User: The target is an MmcQ/YjbR family DNA-binding protein from Bacillota.

Target sequence: MNRNNFINYLQQEYICDVDYPWEKYPDYVVIRRRDNQKWFAGIFAIKGYQLGQDTNEPMDVVNLKCEPDLIPNLIRESGIYPAYHMNKQHWISMDIERYEDIEKLKMLVDMSYRLVGKK

Starting nanobody, numbered sequentially along the chain: QVQLQESGGGLVQAGGSLRLSCAASGRTFSFDAMGWFRQAPGKEREFVAAIDLSDGSTKYVDSVKGRFTISRDNSKNTVYLEMNSLKPEDTAVYYCGAMPEFYSEKDMGILTEYWGQGTQVTVSS

Structure prediction before any mutation:
């Protein structure tokens, strides 16, 4: 799913606010639950080596909060990684454009949305 | 919007002590961790200490362990950094940061959403 279509999907499906907290990184966006202002999706334009890939190619990733017990199996899938600059025990990074199972991506977004609401 | 205001910096002799404060205002419910970072001239900002606002868990960079103590007062939306046995290498601008979740010390500064303006700490020899 391309980055802009993914952001549009989130805005259609969730009561959320889109925020750009980092002037230094204008392509870094967070999607916050409106009720508590906690972000359940962080969308970052990065390079593959920043997730330990053997490439300099650009990628758009989403950081999602995840049940800790699921993370070891999830990060074995192509397009799912230990989180970019967040707690790898609680978050994953997903390649938005190259991850093929769109329904699983949507389910993982729902999990993140629910989990950030528990606090 | 979240605003962070540091205070308590100043000039102190080596071996001395300072206590920094960081008062948070605005939508303080939108983050679950606060921390201190420092930047010496010509260097990158580095992690110093952080605290989980919900359970009080703390982390410190090795160079300050046993000398610095981070604490919180949730009723005032304030965190503190008590700095003891100060050394000239502790000289820096100290920044307060707020972040969505408590995590590893090396990664905390990159996705920190809110920063204070900083407070200068100068330790003379």
């Amino acid at each position: 799913m391309n980055r802009n279509n993914f952001i549009n999907y989130l805005q259609q499906e969730y009561i959320c606010d889109v925020d750009y907290p980092w002037e230094k990184y204008p392509d870094y966006v967070v999607i916050r639950r409106r009720d508590n202002q906690k972000w359940f999706a962080g969308i970052f334009a990065i390079k593959g080596y920043q997730l330990g890939q053997d490439t300099n190619e650009p990628m758009d990733v989403v950081n999602l909060k995840c049940e800790p017990d699921l993370i070891p199996n999830l990060i074995r899938e192509s397009g799912i990684y230990p989180a970019y600059h967040m707690n790898k025990q609680h978050w994953i990074s997903m390649d938005i454009e190259r991850y093929e199972d769109i329904e699983k991506l949507k389910m993982l977004v729902d999990m993140s949305y629910r989990l950030v609401g528990k606090k | 919007q979240v605003q962070l205001q540091e205070s308590g910096g100043g000039l102190v002799q080596a071996g001395g002590s300072l206590r920094l404060s960081c008062a948070a205002s605005g939508r303080t419910f939108s983050f679950d961790a606060m921390g201190w970072f420092r930047q010496a001239p010509g260097k990158e900002r580095e992690f110093v200490a952080a605290i989980d606002l919900s359970d009080g868990s703390t982390k410190y960079v090795d160079s300050v362990k046993g000398r610095f103590t981070i604490s919180r007062d949730n009723s005032k939306n304030t965190v503190y950094l008590e700095m003891n046995s100060l050394k000239p290498e502790d000289t820096a601008v100290y920044y307060c940061g707020a972040m969505p979740e408590f995590y590893s010390e090396k990664d905390m500064g990159i996705l920190t959403e809110y920063w204070g303006q900083g407070t200068q700490v100068t330790v003379s020899s």

Model: All structures and effects discussed here are a model's predictions, plausible but unverified by experiment.

User: What happens with Arg27Met, Asp32Asn, Tyr103Glu and Glu113Ile in the binder?

Model: Predicted affinity is much lower, and the variant has no reliable placement. In the starting design, Arg27 hydrogen-bonds to target Gln37, Asp32 pairs with target Lys38 and Lys119, Tyr103 rests on target Met86 and Asn87, and Glu113 pairs with target Arg32. Removing the acids that meet these basic residues may contribute.

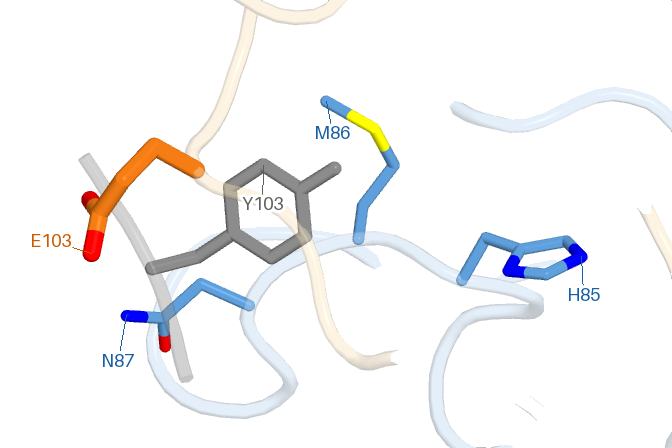
Tyr103Glu near target His85, Met86 and Asn87, with the old side chain gray, the new one orange and target residues blue. In every panel, a dashed line is a polar contact in that particular model; some don't hold up in repeat predictions, and the text doesn't count them.

User: And Phe29Lys, Glu101His, Leu111His and Glu113Leu?

Model: This variant is predicted to bind far more weakly, with no dependable pose. It gives up Phe29's packing on target Asn36 and Gln37, and the salt bridges from Glu101 and Glu113 to target Lys65 and Arg32. Polar histidine may also poorly replace Leu111, which sits among target Trp22, Tyr28, Phe44, His85 and Met86.

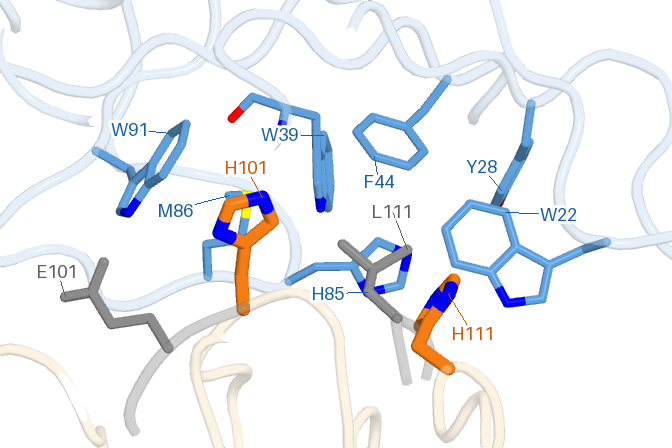
Leu111His and Glu101His with target Trp22, Phe44, His85, Met86 and Trp91.

User: What about Phe29Ser, Met108Phe and Leu111Met?

Model: These are predicted to be beneficial, giving a new best design so far. In CDR1, Ser29 replaces phenylalanine's packing with a hydrogen bond to the backbone of target Asn36. In CDR3, Met111 keeps target Trp22, Phe44 and His85, trading Tyr28 and Met86 for Tyr84. Neither residue at binder position 108 makes a lasting contact. The credit cannot be divided among the substitutions.

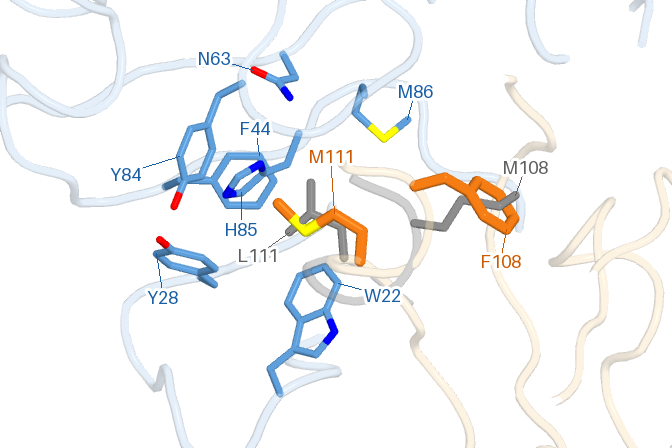
Leu111Met and Met108Phe with target Trp22, Tyr28, Phe44, Tyr84, His85 and Met86.

User: Building on that, what do Arg27His, Pro100Ala, Asp107Ser and Gly109Ala do?

Model: Predicted affinity is higher, and this becomes the best design so far. His27 still lies against target Gln37, losing arginine's hydrogen bond there and its salt bridge to target Asp19, but also its possible repulsion from target Arg32. Ala100 touches target Trp39, as proline does. Ser107 gives up the salt bridge to target Lys88 but hydrogen-bonds to target His85 and nestles against it. Ala109, like glycine, has no stable contact. Binder Glu113 also gains a hydrogen bond to target Trp39.

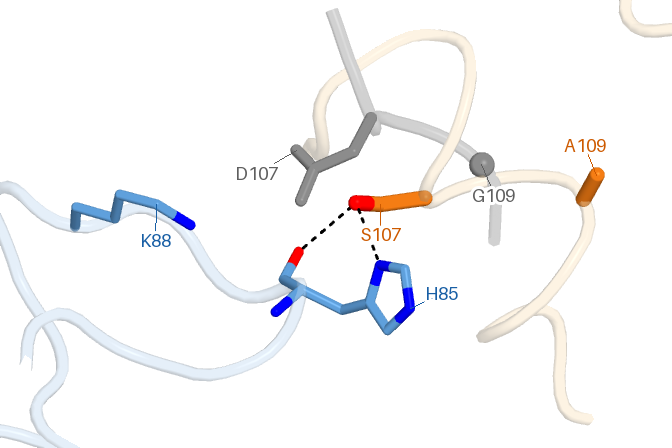
Asp107Ser and Gly109Ala with target His85 and Lys88.

User: How do Glu101Tyr, Ser107Asn and Thr112Trp fare?

Model: They are expected to hurt badly. Tyr101 spreads across target Lys38, Trp39, Met86 and Trp91, but lacks glutamate's hydrogen bond to Trp91. Asn107 loses serine's hold on target His85, while Trp112 keeps the backbone hydrogen bond to target Trp22. The extra aromatic packing seemingly cannot make up for the lost polar contacts.

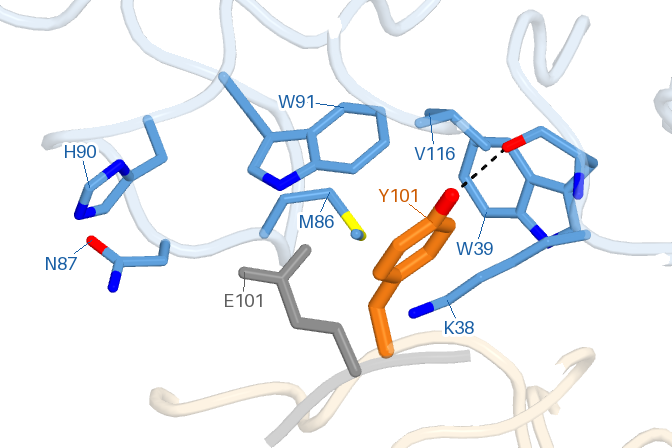
Glu101Tyr with target Lys38, Trp39, Met86 and Trp91.

User: Suppose the substitutions are Ser29Phe, Ser107Asp and Ile110Ala.

Model: Predicted affinity falls sharply, and no trustworthy pose emerges. The side chains replaced are Ser29, bonded to the backbone of target Asn36, Ser107, bonded to target His85, and Ile110, which covers target Tyr25 and His85. Phe29 and Asp107 are both compatible with a pose in the starting design, so the shortened side chain at 110 is a suspect.

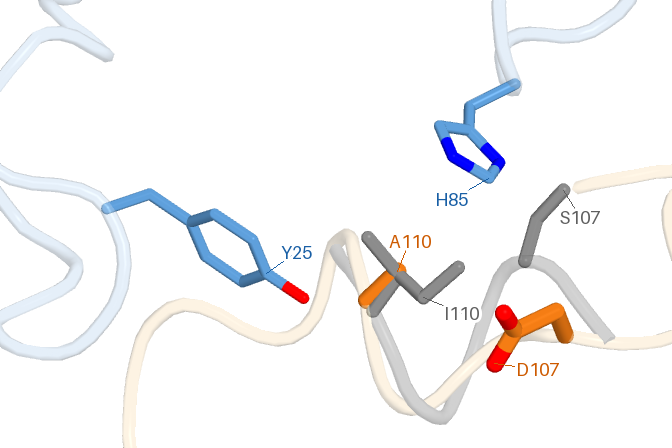
Ile110Ala and Ser107Asp with target Tyr25 and His85.

User: What of His27Arg, Phe108Ala and Met111Leu?

Model: The set is predicted to be neutral, so the best design so far stays. Arg27 regains its hydrogen bond to target Gln37, and position 108 still has no settled partner. Leu111 keeps methionine's contacts with target Trp22, Phe44 and His85, adding Tyr28 and a backbone hydrogen bond to Trp22. Either hydrophobic side chain appears to suit this aromatic patch.

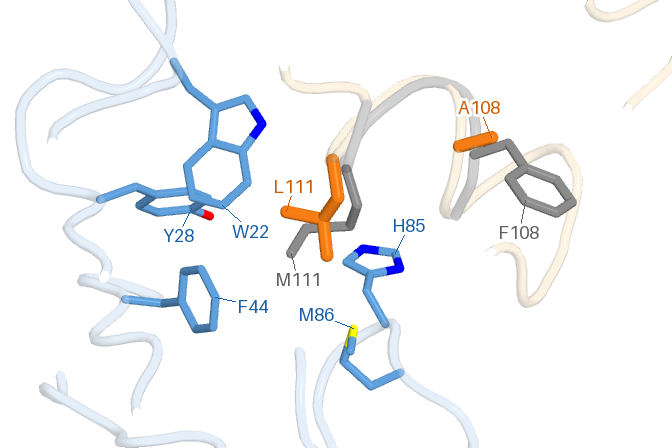
Met111Leu and Phe108Ala with target Trp22, Tyr28, Phe44, His85 and Met86.

User: And Tyr103Phe, Ser107Asn, Ile110Gln and Tyr114Phe?

Model: The variant is predicted to bind much more weakly. Phe103 still meets target Met86, and Asn107 still bonds to target His85. Gln110 keeps isoleucine's packing on target Tyr25 and His85 and adds hydrogen bonds to His85 and Trp22. Phe114 lacks the hydroxyl for tyrosine's hydrogen bond to target Arg32, but these contacts hardly explain so large a drop.

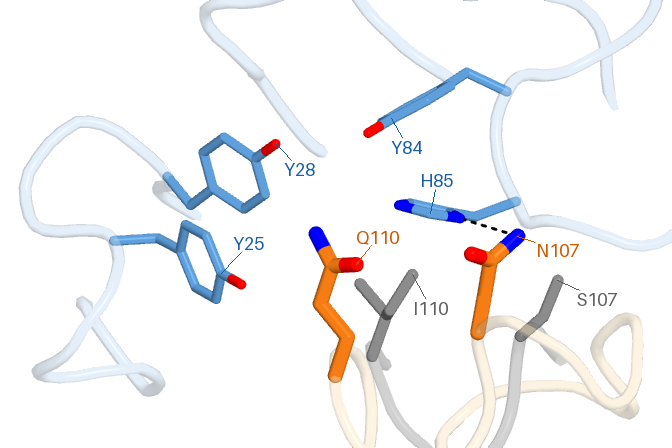
Ile110Gln and Ser107Asn with target Tyr25, Tyr28, Tyr84 and His85.

User: What does Ala100Pro do alone?

Model: It is predicted to be strongly deleterious. Both residues touch target Trp39, but with proline, binder Met111 shifts from target Trp22 and Phe44 to Met86, and binder Tyr114 loses its bond to target Arg32. Proline's rigid ring may reshape CDR3. The result suggests that Pro100Ala contributes to the earlier gain.

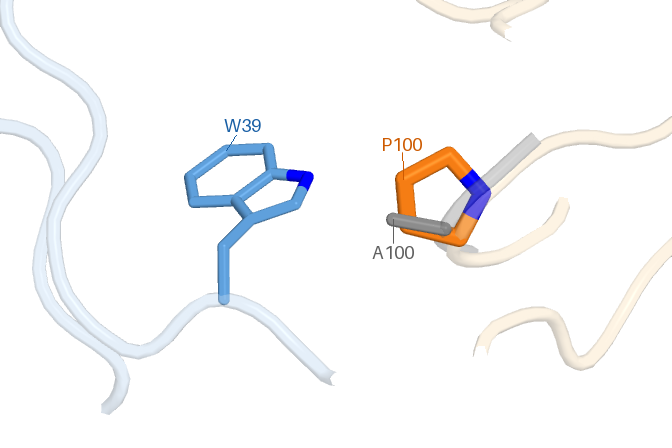
Ala100Pro beside target Trp39.

User: How about His27Tyr, Phe102Tyr, Ile110Phe and Thr112Phe?

Model: Predicted affinity is far lower, without a credible pose. Larger rings replace His27 at target Gln37, Ile110 at target Tyr25 and His85, and Thr112, whose backbone bonds to target Trp22. Binder Phe102 has no regular contact to lose. Crowding is possible, but no single cause is identifiable.

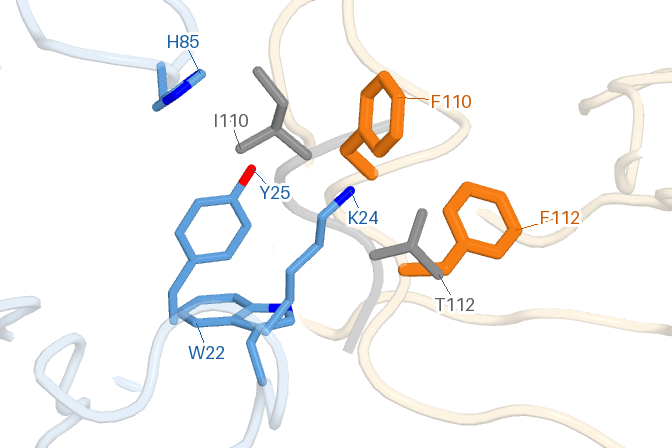
Ile110Phe and Thr112Phe with target Trp22, Lys24, Tyr25 and His85.

User: What follows from Ser29Gly, Tyr103Lys, Ser107Lys and Thr112Ser?

Model: These are expected to hurt greatly, and the binder's position becomes uncertain. Gly29 has no hydroxyl to offer target Asn36, though Ser112 could in principle keep the backbone bond to target Trp22. The lysines replace residues touching target Met86 and His85, in a loop that also carries Lys88, so charge repulsion is plausible.

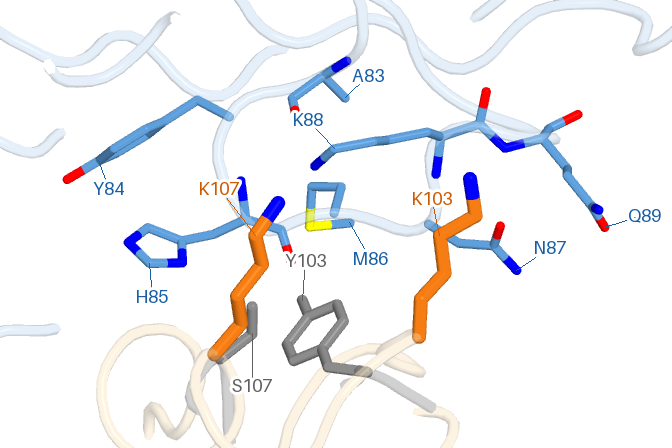
Tyr103Lys and Ser107Lys, overlaid on the earlier design's pose, with target His85, Met86, Asn87 and Lys88.

User: And His27Phe, Ser30Asp, Asp32Ser and Tyr114Met?

Model: Much weaker binding is predicted, with no convincing pose. His27 and Ser30 both adjoin target Gln37 before the change. Ser32 cannot keep aspartate's salt bridge to target Lys38, nor Met114 tyrosine's hydrogen bond to target Arg32, and either loss could matter.

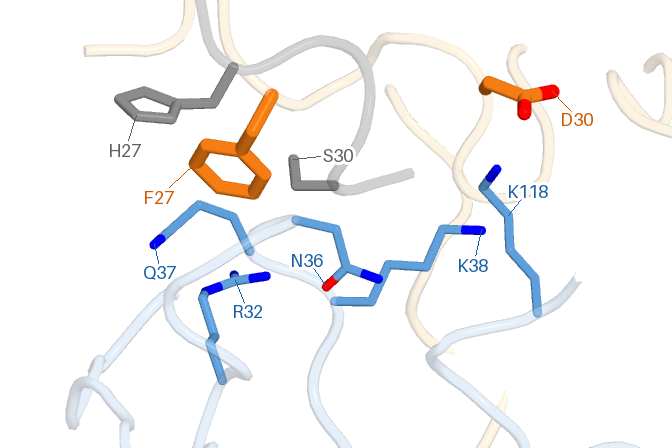
Ser30Asp and His27Phe, overlaid on the earlier design's pose, with target Arg32, Asn36, Gln37 and Lys38.

User: What does Tyr103Thr do alone?

Model: It is predicted to bind more tightly and becomes the best design so far. Tyrosine leans on target Met86, whereas threonine hydrogen-bonds to the backbone of target His85. Binder Met111 now reaches Met86 and leaves target Phe44. A small polar side chain may let CDR3 settle more comfortably against this target loop.

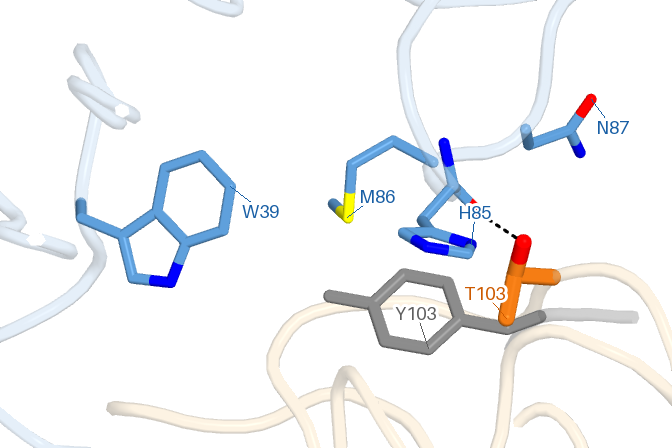
Tyr103Thr with target Trp39, His85, Met86 and Asn87.

User: From there, what about Ser54Pro, Phe102Lys, Glu113Ser and Tyr114Asn?

Model: The combination is predicted to be highly deleterious. Ser113 still touches target Pro21 and Trp22, but loses glutamate's salt bridge to target Arg32 and hydrogen bond to target Trp39, the likeliest cause. The other contacts are marginal: Pro54 in CDR2 and Asn114 lose faint ones with target Lys119 and Arg32, while Lys102 only grazes target Asn87, as phenylalanine does.

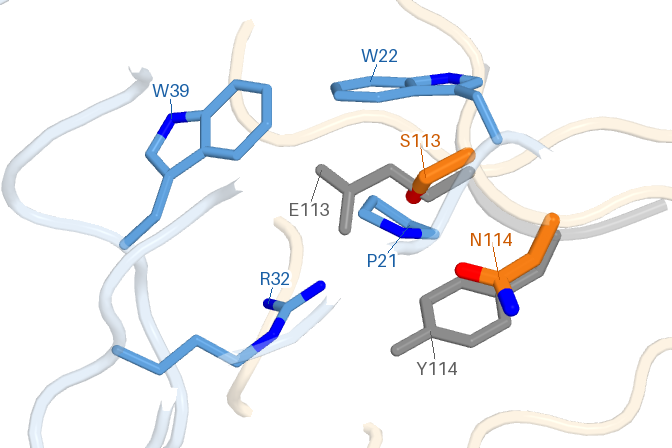
Glu113Ser and Tyr114Asn with target Pro21, Trp22, Arg32 and Trp39.

User: And Ser29Leu, Ser30Gln, Glu101Asp and Ile110Phe?

Model: Predicted affinity is lower. Leu29 loses the hydrogen bond to target Asn36. Asp101 still bonds to target Trp91 but, being shorter, loses the salt bridge to target Lys65 and the packing around it. Gln30 adds a hydrogen bond to target Arg32, and Phe110 extends from target His85 onto Tyr25, Tyr28 and Tyr84, apparently without offsetting the losses.

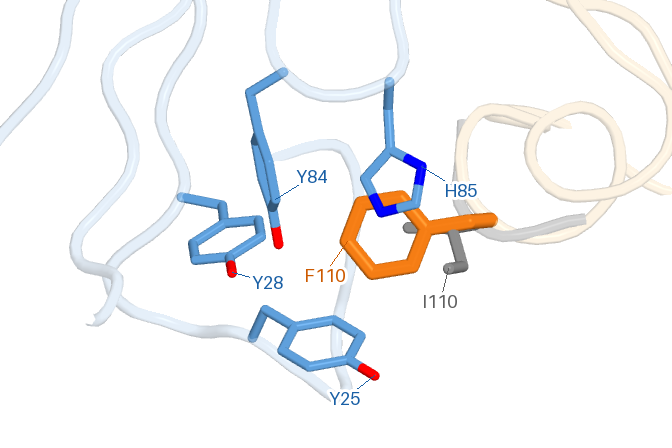
Ile110Phe with target Tyr25, Tyr28, Tyr84 and His85.

User: What does Ala100Val do alone?

Model: It is expected to hurt severely. Valine touches target Lys38 and Met86 as well as Trp39, while binder Glu101 and Met111 both lose Met86. Its branched side chain may displace these neighbors. With the proline result, this suggests little room at position 100.

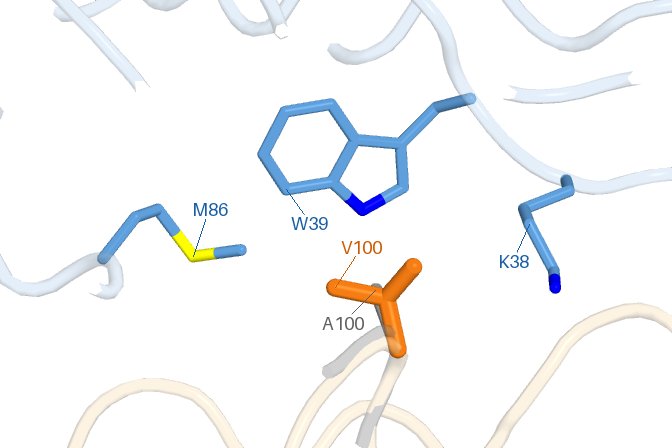
Ala100Val with target Lys38, Trp39 and Met86.

User: Which design is best overall?

Model: The Tyr103Thr variant, which also carries Arg27His, Phe29Ser, Pro100Ala, Asp107Ser, Met108Phe, Gly109Ala and Leu111Met. It has a confidently modelled interface and is predicted to bind far more tightly than the start.

Its sequence: QVQLQESGGGLVQAGGSLRLSCAASGHTSSFDAMGWFRQAPGKEREFVAAIDLSDGSTKYVDSVKGRFTISRDNSKNTVYLEMNSLKPEDTAVYYCGAMAEFTSEKSFAIMTEYWGQGTQVTVSS

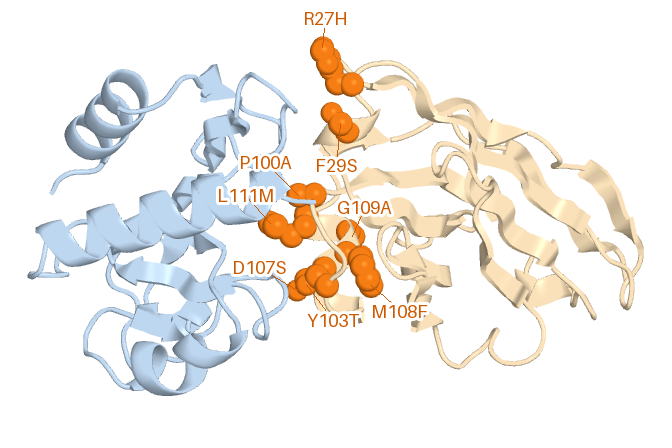
The whole final complex, with the target pale blue, the binder pale orange and side chains that differ from the start as orange spheres.

User: What does this target want from a binder?

Model: The predictions favor an interface carried mainly by CDR3. Single substitutions give the clearest evidence: alanine over proline or valine at binder position 100, against target Trp39, and threonine over tyrosine at 103, beside target His85.

The remaining preferences are inferred from combined substitutions. Binder Asp32, Glu101 and Glu113 supply acids for target Lys38, Lys65 and Arg32. Ile110 and methionine or leucine at 111 provide hydrophobic cover around target Trp22 and His85, while the backbones of binder residues 110 and 112 bond to Trp22. Serines at 29 and 107 offer compact hydrogen-bonding partners to target Asn36 and His85.

The predictions disfavor removing or shortening those acids, placing lysines near the target's His85 loop, and adding bulk merely to touch more surface, since extra contacts repeatedly accompany weaker predicted binding.